# Mutating a minibinder against a DUF4219 domain-containing protein

The target was a DUF4219 domain-containing protein from Liliopsida.

Target sequence: MSGGKGDGAEVSGVKEGATVIQRIVREVGGGTAFPLLTKTNYSDWALLMRVKLKARGLWDAVDKGGADPQEDMMALDALVSAVPPEMVATVADKRSAKEAWDAIATMRVGDDRVKKAAAQQLRSQFDRAMFVEGESVEDFALRLNGMVTTLATLGEKVEEHTVVEKILRCVPPRLKQITLAISTLLDVQSLTVANLMGRLKTAEDAFEEPPSLLQ

Starting binder: GLSPETIERIRRAFERALPKLAPILRAAIREVERRGGSDDEINALILIYWKFDLYGSHYVAELEAAAAQ

Predicted starting complex, target first:
């Protein structure tokens, strides 16, 4: 079976000597030849893998199946090289590169569901968040921004005016009059969290007890 | 202390002044924004409204407390 070893691959490499050498150097010099699949990059990973597999003549083995055993093994090897350690056994156990590709796609649909469930839970937590006794407005805003940032990594964007409105609703009684002034005089829809926090800080810093009239 | 009627007149004067201040201050803020003015100018205008409301409420409450003796 190894009798074909020195012919096909060598002949192809010899015909494209300089181009093949440049591809090998780039792949070695650029770290791994293939992108690494993560829980959040399937769409980008799949796009790059398709391009890289096409460049190597291996995409039909992945897309259509039915490739000869050597091409199928080379495609499967590429896929195993491009997945995280916890997926290697599952991917390597598939009978074909096409089955491995389809399994990767299926597993990432499950990860998308987990991601969406986490986002729904965090959004509910955001909606239920209240000012905690003793918490500064700055700390409350930081806590909300932490949730917004995490929601963004889960694919759910919270509009800035939503955060502003949340802060205005939740301020403690000592700040209700300044938030009323802000809401009366400014367009809340165009207010940023940074502007709101600066205005609240200015008000807190400018607070002076009114002089007593009845000393 | 002041009579309850006088305290009520003072309270109503503050309550009537505040709605008249709002459109004036909104217009001033829009003027600052059109000219590219600073947030410090806008903050000062907001603080005028807020402190007027706060101090008015506080002083009326002091007058009421004194009169309740």
């Amino acid at each position: 079976m190894s009798g074909g070893k020195g012919d096909g691959a060598e002949v192809s490499g010899v015909k494209e000597g300089a181009t093949v050498i440049q591809r090998i150097v780039r792949e070695v010099g650029g770290g791994t030849a293939f992108p690494l699949l993560t829980k959040t990059n399937y769409s980008d990973w799949a796009l790059l893998m398709r391009v890289k597999l096409k460049a190597r003549g291996l995409w039909d083995a992945v897309d259509k199946g039915g490739a000869d055993p050597q091409e199928d093994m080379m495609a499967l090897d590429a896929l195993v090289s491009a997945v995280p350690p916890e997926m290697v056994a599952t991917v390597a156990d598939k009978r074909s590169a096409k089955e491995a590709w389809d399994a990767i796609a299926t597993m990432r649909v499950g990860d998308d569901r987990v991601k969406k469930a986490a986002a729904q839970q965090l959004r509910s937590q955001f909606d239920r968040a209240m000012f905690v006794e003793g918490e500064s407005v700055e700390d409350f805003a930081l806590r909300l921004n932490g949730m917004v940032t995490t929601l963004a990594t889960l694919g759910e964007k919270v509009e800035e005016h939503t955060v502003v409105e949340k802060i205005l609703r939740c301020v403690p009684p000592r700040l209700k009059q300044i938030t009323l002034a802000i809401s009366t005089l400014l367009d809340v829809q165009s207010l940023t969290v940074a502007n709101l926090m600066g205005r609240l800080k200015t008000a807190e810093d400018a607070f002076e007890e009114p002089p007593s009239l009845l000393q | 202390g002041l009579s309850p009627e006088t305290i009520e007149r003072i309270r109503r004067a503050f309550e009537r002044a505040l709605p008249k201040l709002a459109p004036i201050l909104r217009a001033a803020i829009r003027e600052v924004e059109r000219r590219g003015g600073s947030d410090d100018e806008i903050n000062a205008l907001i603080l005028i409204y807020w402190k007027f409301d706060l101090y008015g409420s506080h002083y009326v409450a002091e007058l009421e407390a004194a009169a309740a003796q």

All structures, and all gains or losses in binding, were computed rather than measured.

## Design 1: Y49L and W50L

Y49L and W50L, both in the binder's second helix, were predicted to impair binding. Leu49 kept the tyrosine's contacts with target Ala181, Thr184 and Leu185. Leu50 still met target Gln177 and Ile178 but no longer reached Ala203 or Phe207, and binder Lys51 lost its hydrogen bond to the target's Ala206 backbone. Shrinking two neighboring aromatics at once may have left too little surface buried. The starting binder remained the working design.

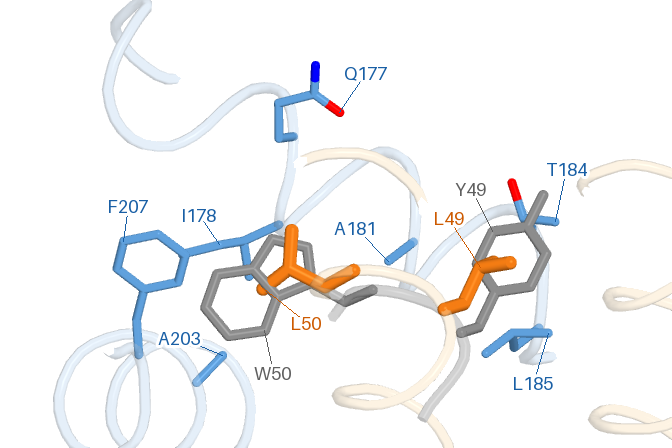
Y49L and W50L beside target Gln177, Ile178, Leu185 and Phe207, with old side chains gray, new ones orange and target residues blue. In every panel, a dashed line is a polar contact in that particular model; some don't hold up in repeat predictions, and the text doesn't count them.

## Design 2: I29Q, L63Y and A66L

Predicted affinity decreased sharply with I29Q, L63Y and A66L, and the mutations were discarded. Ile29, in the binder's first helix, had rested against target Leu185 and Leu186, while binder Leu63 and Ala66 only grazed target Leu214. The variant could not be placed reliably on the target. A polar glutamine facing two leucines was a plausible problem, though its effect was not isolated.

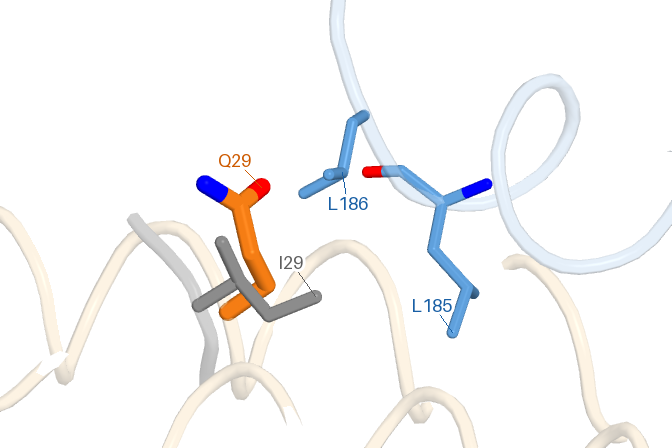
I29Q beside target Leu185 and Leu186.

## Design 3: I46F and L54R

The pair I46F and L54R was expected to reduce affinity and was dropped. Binder Ile46 had sat among target Leu185, Leu186 and Arg199, and binder Leu54 against target Gln177 and Phe207. No dependable model of the new complex emerged. A rigid phenyl ring might have crowded the space that isoleucine filled, but either mutation could have contributed.

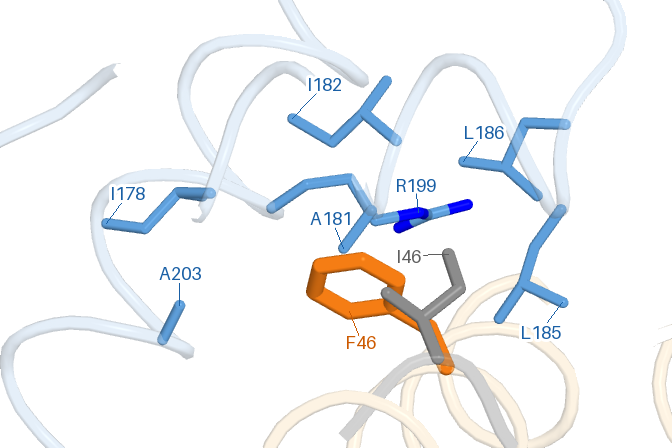
I46F among target residues including Ile182, Leu185, Leu186 and Arg199.

## Design 4: L47I, Y55K and Y59H

Together, L47I, Y55K and Y59H were predicted to impair binding severely, so the working design stood. Binder Leu47 had touched target Ala203. Both tyrosines had leaned on target Pro210, and Tyr59 also met target Pro211 and Leu213, hydrogen bonding to the Pro211 backbone. Aromatic rings pair well with proline, so smaller or charged replacements may have weakened the hold on this loop, although the new binding mode was uncertain.

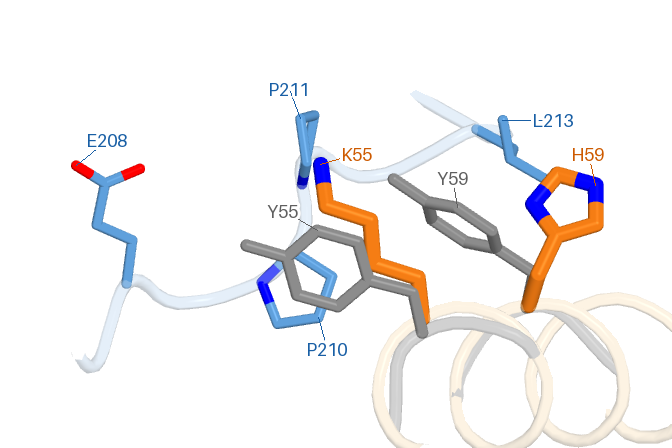
Y55K and Y59H laid onto the earlier design's pose, near target Glu208, Pro210, Pro211 and Leu213.

## Design 5: Y49F and D53Y

Y49F with D53Y left predicted affinity essentially unchanged, and neither was kept. Binder Phe49 retained the contacts with target Ala181, Thr184 and Leu185, suggesting that they did not require the hydroxyl. Binder Asp53 had scarcely reached target Gln177, whereas Tyr53 lay against both Gln177 and Leu180. That gain may have been offset when binder Lys51 lost its bond to the target's Ala206 backbone.

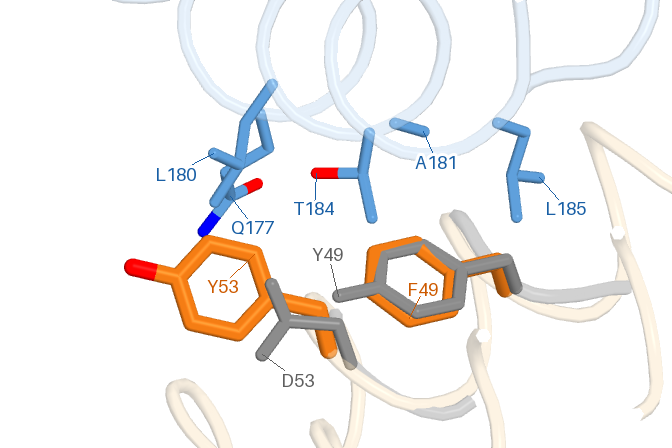
Y49F and D53Y with target Gln177, Leu180, Ala181, Thr184 and Leu185.

## Design 6: Y55N and E62I

Combining Y55N and E62I was expected to reduce affinity greatly, and both were rejected. Binder Tyr55 had covered target Pro210, while binder Glu62 met target Ser212 and hydrogen bonded to the Leu213 backbone. The variant had no trustworthy bound structure. Still, asparagine lacks a ring and an isoleucine side chain cannot hydrogen bond, so both attachments to the loop may have suffered.

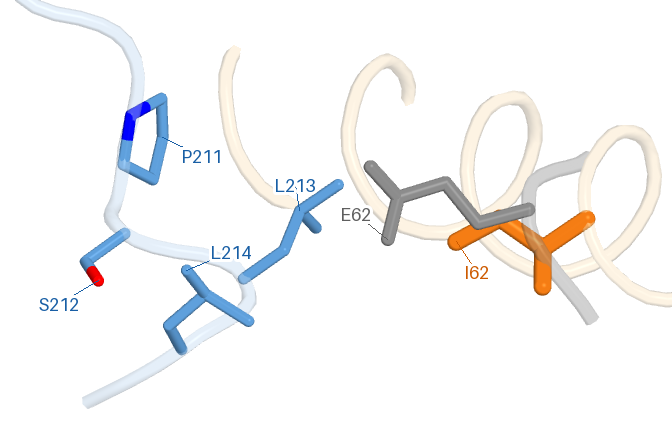
E62I beside the target loop from Pro211 to Leu214.

## Design 7: R34E and S57T

R34E and S57T were predicted to make little difference to binding, and the working design stayed put. Binder position 34 had no lasting target contact with either charge, and Thr57, like the serine, only brushed target Gln177. Other contacts were traded: binder Leu54 and Glu62 picked up target Pro210 and Leu214, respectively, while binder Tyr59 lost its packing against target Pro210 and Pro211.

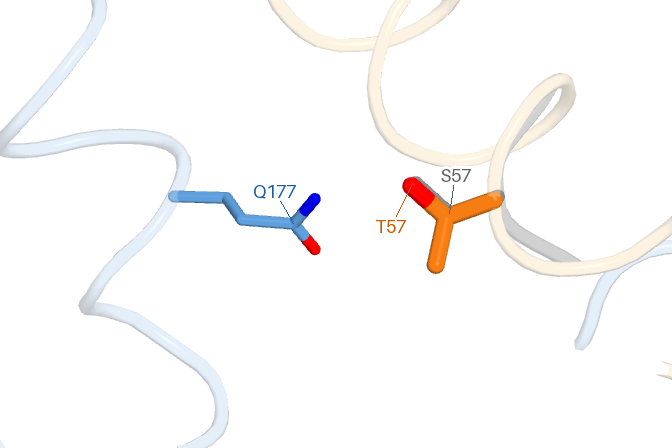
S57T next to target Gln177.

## Design 8: A22E and L54E

With A22E and L54E, predicted affinity decreased, and the pair was set aside. Binder Ala22 had been just within reach of target Thr184 and Leu185, and binder Leu54 had contacted target Gln177 and Phe207. Carboxylates are costly to bury near such nonpolar groups as leucine and phenylalanine, but the modelled complex was too uncertain to confirm that explanation.

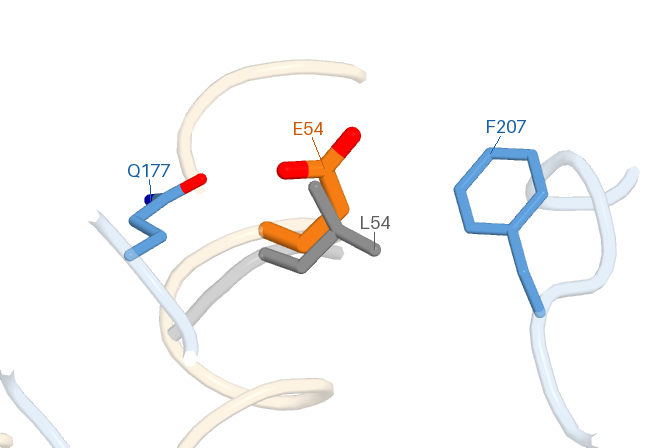
L54E with target Gln177 and Phe207.

## Design 9: L54K and Y55R

Introducing L54K and Y55R was predicted to impair binding, so neither was retained. Binder Lys54 only skimmed target Gln177 and Phe207, where leucine had made firmer contact. Arg55 stayed against target Pro210, but binder Lys51 and Tyr59 lost their hydrogen bonds to the target backbone at Ala206 and Pro211. A looser fit along this stretch was a likely explanation.

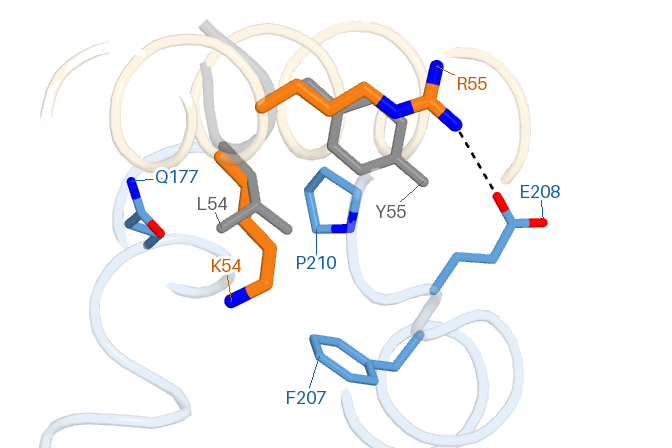
L54K and Y55R near target Gln177, Phe207, Glu208 and Pro210.

## Design 10: I42V, E62R and A66P

I42V, E62R and A66P were expected to reduce affinity and went no further. Binder Ile42 had marginal contact with target Leu186 and Arg199, as did binder Ala66 with target Leu214. Arginine at 62 could not accept a hydrogen bond from the target's Leu213 backbone as glutamate could, and proline may have distorted the helix end. Without a reliable bound model, both ideas remained conjecture.

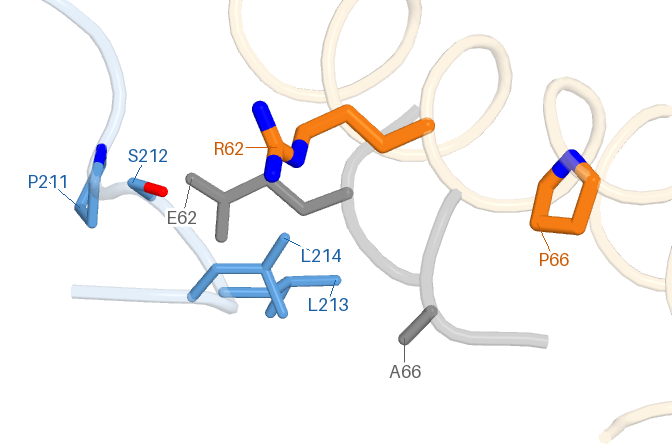
E62R and A66P beside target Pro211, Ser212, Leu213 and Leu214.

## Design 11: N43D, D53I and S57T

Predicted affinity increased with N43D, D53I and S57T, and this became the working design. Binder Asn43 had hydrogen bonded to target Arg199; Asp43 formed a salt bridge there and also contacted and hydrogen bonded to target Thr202. Binder Ile53 settled against target Gln177 and Leu180, where aspartate had done little, and Thr57 now hydrogen bonded to Gln177.

Elsewhere, binder Leu54 and Glu62 gained loop contacts, while Lys51 lost its backbone bond and Tyr59 its packing against target Pro211. S57T had been part of a neutral change in design 7, so charge pairing at 43 and nonpolar coverage at 53 looked like the stronger explanations, though neither was tested alone.

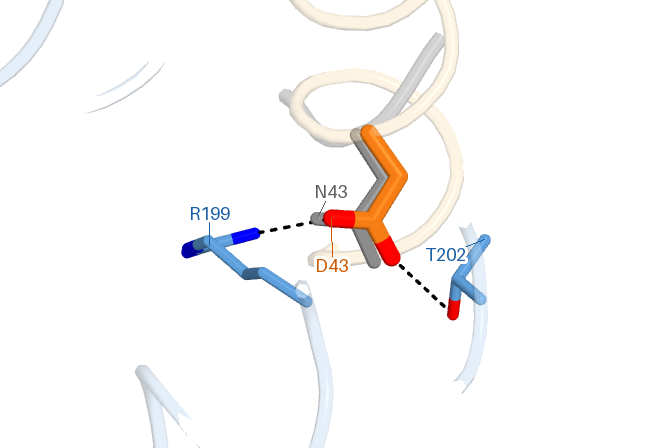
N43D with target Arg199 and Thr202.

## Design 12: R26Y, I53Q and A66L

Adding R26Y, I53Q and A66L was predicted to impair binding substantially, so design 11 was retained. Binder Tyr26 still touched target Leu185 but lacked arginine's hydrogen bond to the Thr184 backbone. Binder Gln53 largely withdrew from target Gln177 and Leu180. Binder Leu66 reached target Leu214, but binder Leu63 lost that contact, so the exchange probably offered little compensation.

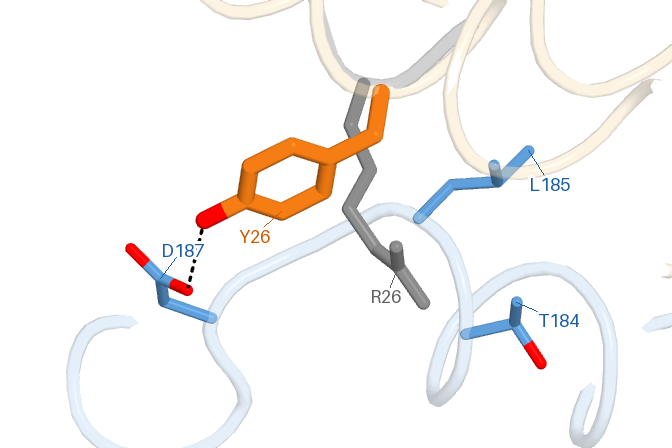
R26Y near target Thr184, Leu185 and Asp187.

## Design 13: P19E and L54R

P19E and L54R were expected to enhance affinity, and both entered the working design. Binder position 19 made no persistent target contact before or after. Binder Arg54 preserved leucine's contacts with target Phe207 and Pro210 and added a hydrogen bond to the Glu208 backbone. Its long aliphatic stem and polar tip seemed suited to doing both jobs, although an indirect effect of Glu19 remained possible. L54R had fared differently in design 3, perhaps because it came with I46F and without the design 11 mutations.

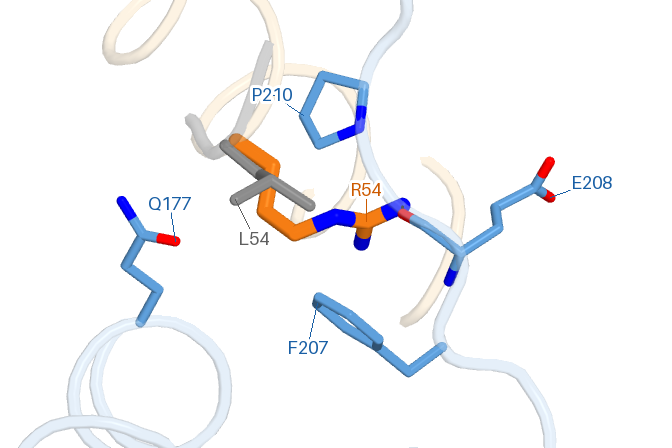
L54R with target Gln177, Phe207, Glu208 and Pro210.

## Design 14: A22L and L63E

A22L and L63E brought a large decrease in predicted affinity and were discarded. Binder Leu22 gained contact with target Thr184, but binder Leu25 and Arg26 came off target Leu185, as though the added bulk had propped the first helix away. Binder Glu63 lost most of leucine's nonpolar contact with target Leu214. Binder Ile53 also let go of target Leu180, while binder Leu47 gained target Ala206.

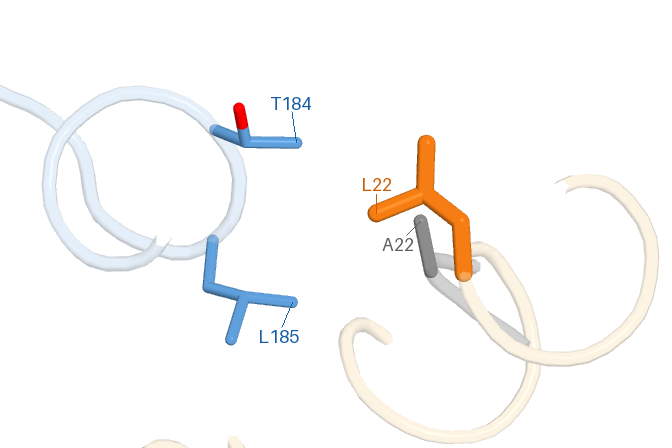
A22L beside target Thr184 and Leu185.

## Design 15: L25Y and W50L

The combination of L25Y and W50L was predicted to improve binding and became the working design. Binder Tyr25 met target Leu185, as leucine had. Binder Leu50 kept target Gln177 and Ile178 and exchanged Ala203 and Phe207 for Ala181, while binder Leu47 gained target Ala206. Binder Asp43 and Arg54 lost their hydrogen bonds to target Thr202 and Glu208, and binder Ile46 left target Leu185.

These contacts did not clearly explain the gain. Given design 1, the value of W50L probably depended on its surroundings, which here included Tyr25, Tyr49, Ile53 and Arg54 on the binder.

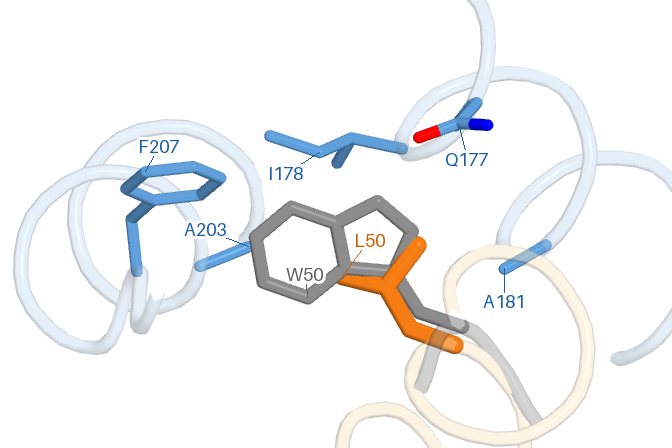
W50L among target Gln177, Ile178, Ala181, Ala203 and Phe207.

## Design 16: L50Y and Y55G

L50Y plus Y55G was expected to reduce affinity markedly, leaving design 15 in place. Binder Tyr50 reached target Phe207 but gave up Ala181. Binder Gly55 lost the tyrosine's contacts with target Pro210 and Pro211, and binder His58, Tyr59 and Glu62 also shed interactions with that loop. Glycine removed a ring and may have loosened the helix, which would fit such widespread losses.

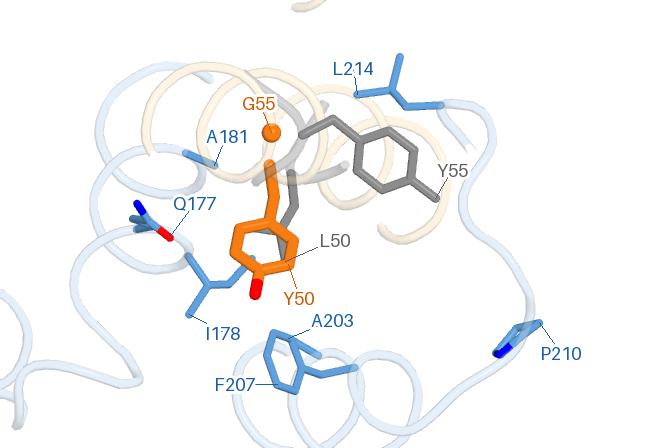
L50Y and Y55G with target residues including Gln177, Ile178, Phe207 and Pro210.

## Design 17: Y25L, L50Y and I53D

After Y25L, L50Y and I53D, predicted affinity decreased, and the mutations were dropped. Binder Leu25 still touched target Leu185, but binder Tyr50 lost target Ala181. Binder Asp53 hydrogen bonded to target Gln177 while giving up Leu180 and Ala181. Binder Asp43 regained its bond to target Thr202, and binder Ile46 its contacts with target Leu185 and Arg199. These gains apparently did not make up for the lost nonpolar coverage or the removal of Tyr25.

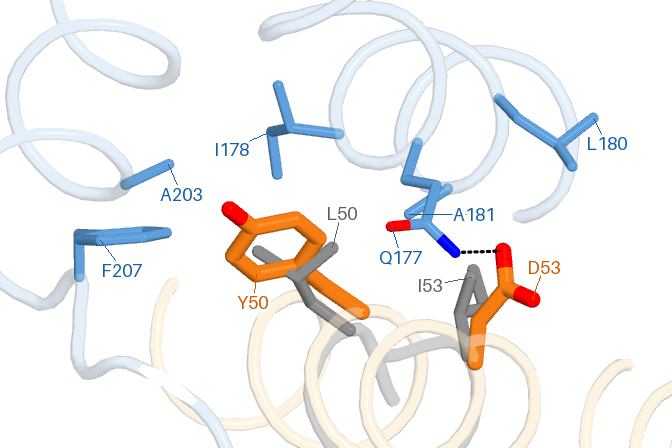
L50Y and I53D near target Gln177, Ile178, Leu180 and Ala181.

## The final design

Design 15 was the best overall, with predicted binding far better than at the start. It carried P19E, L25Y, N43D, W50L, D53I, L54R and S57T, and its interface was modelled with confidence.

Final binder: GLSPETIERIRRAFERALEKLAPIYRAAIREVERRGGSDDEIDALILIYLKFIRYGTHYVAELEAAAAQ

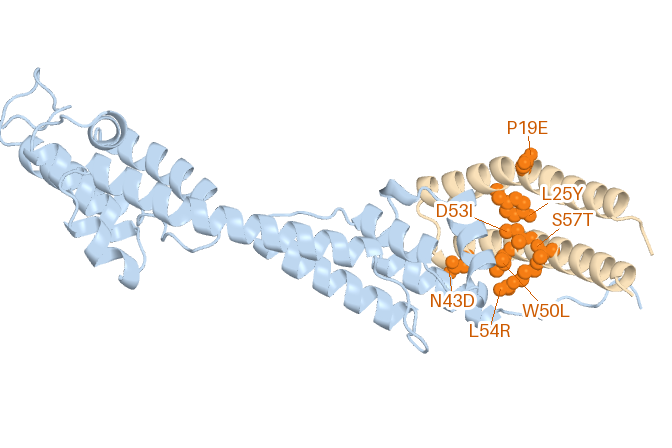
The final complex, with the target pale blue, the binder pale orange and side chains that differ from the start as orange spheres.

## What the predictions favored

Along target residues Gln177 to Leu186, the predictions favored broad nonpolar coverage from binder Tyr25, Ile29, Ile46, Tyr49, Leu50 and Ile53. Polar groups did best with a specific partner: binder Arg26 with the target's Thr184 backbone, binder Asp39 and Asp43 with target Arg199, and binder Arg54 and Thr57 with target Gln177. On the target loop from Phe207 to Leu214, the preferred binder offered a long side chain at 54, rings at 55, 58 and 59, a hydrogen-bonding glutamate at 62 and leucine at 63.

Because mutations always came in groups, the warnings were tentative. Predicted affinity fell whenever binder Tyr55 or Glu62 was replaced or Ala22 enlarged. The predictions also disfavored designs with phenylalanine at 46, without Arg26, or with polar replacements for Ile29, Ile53 or Leu63.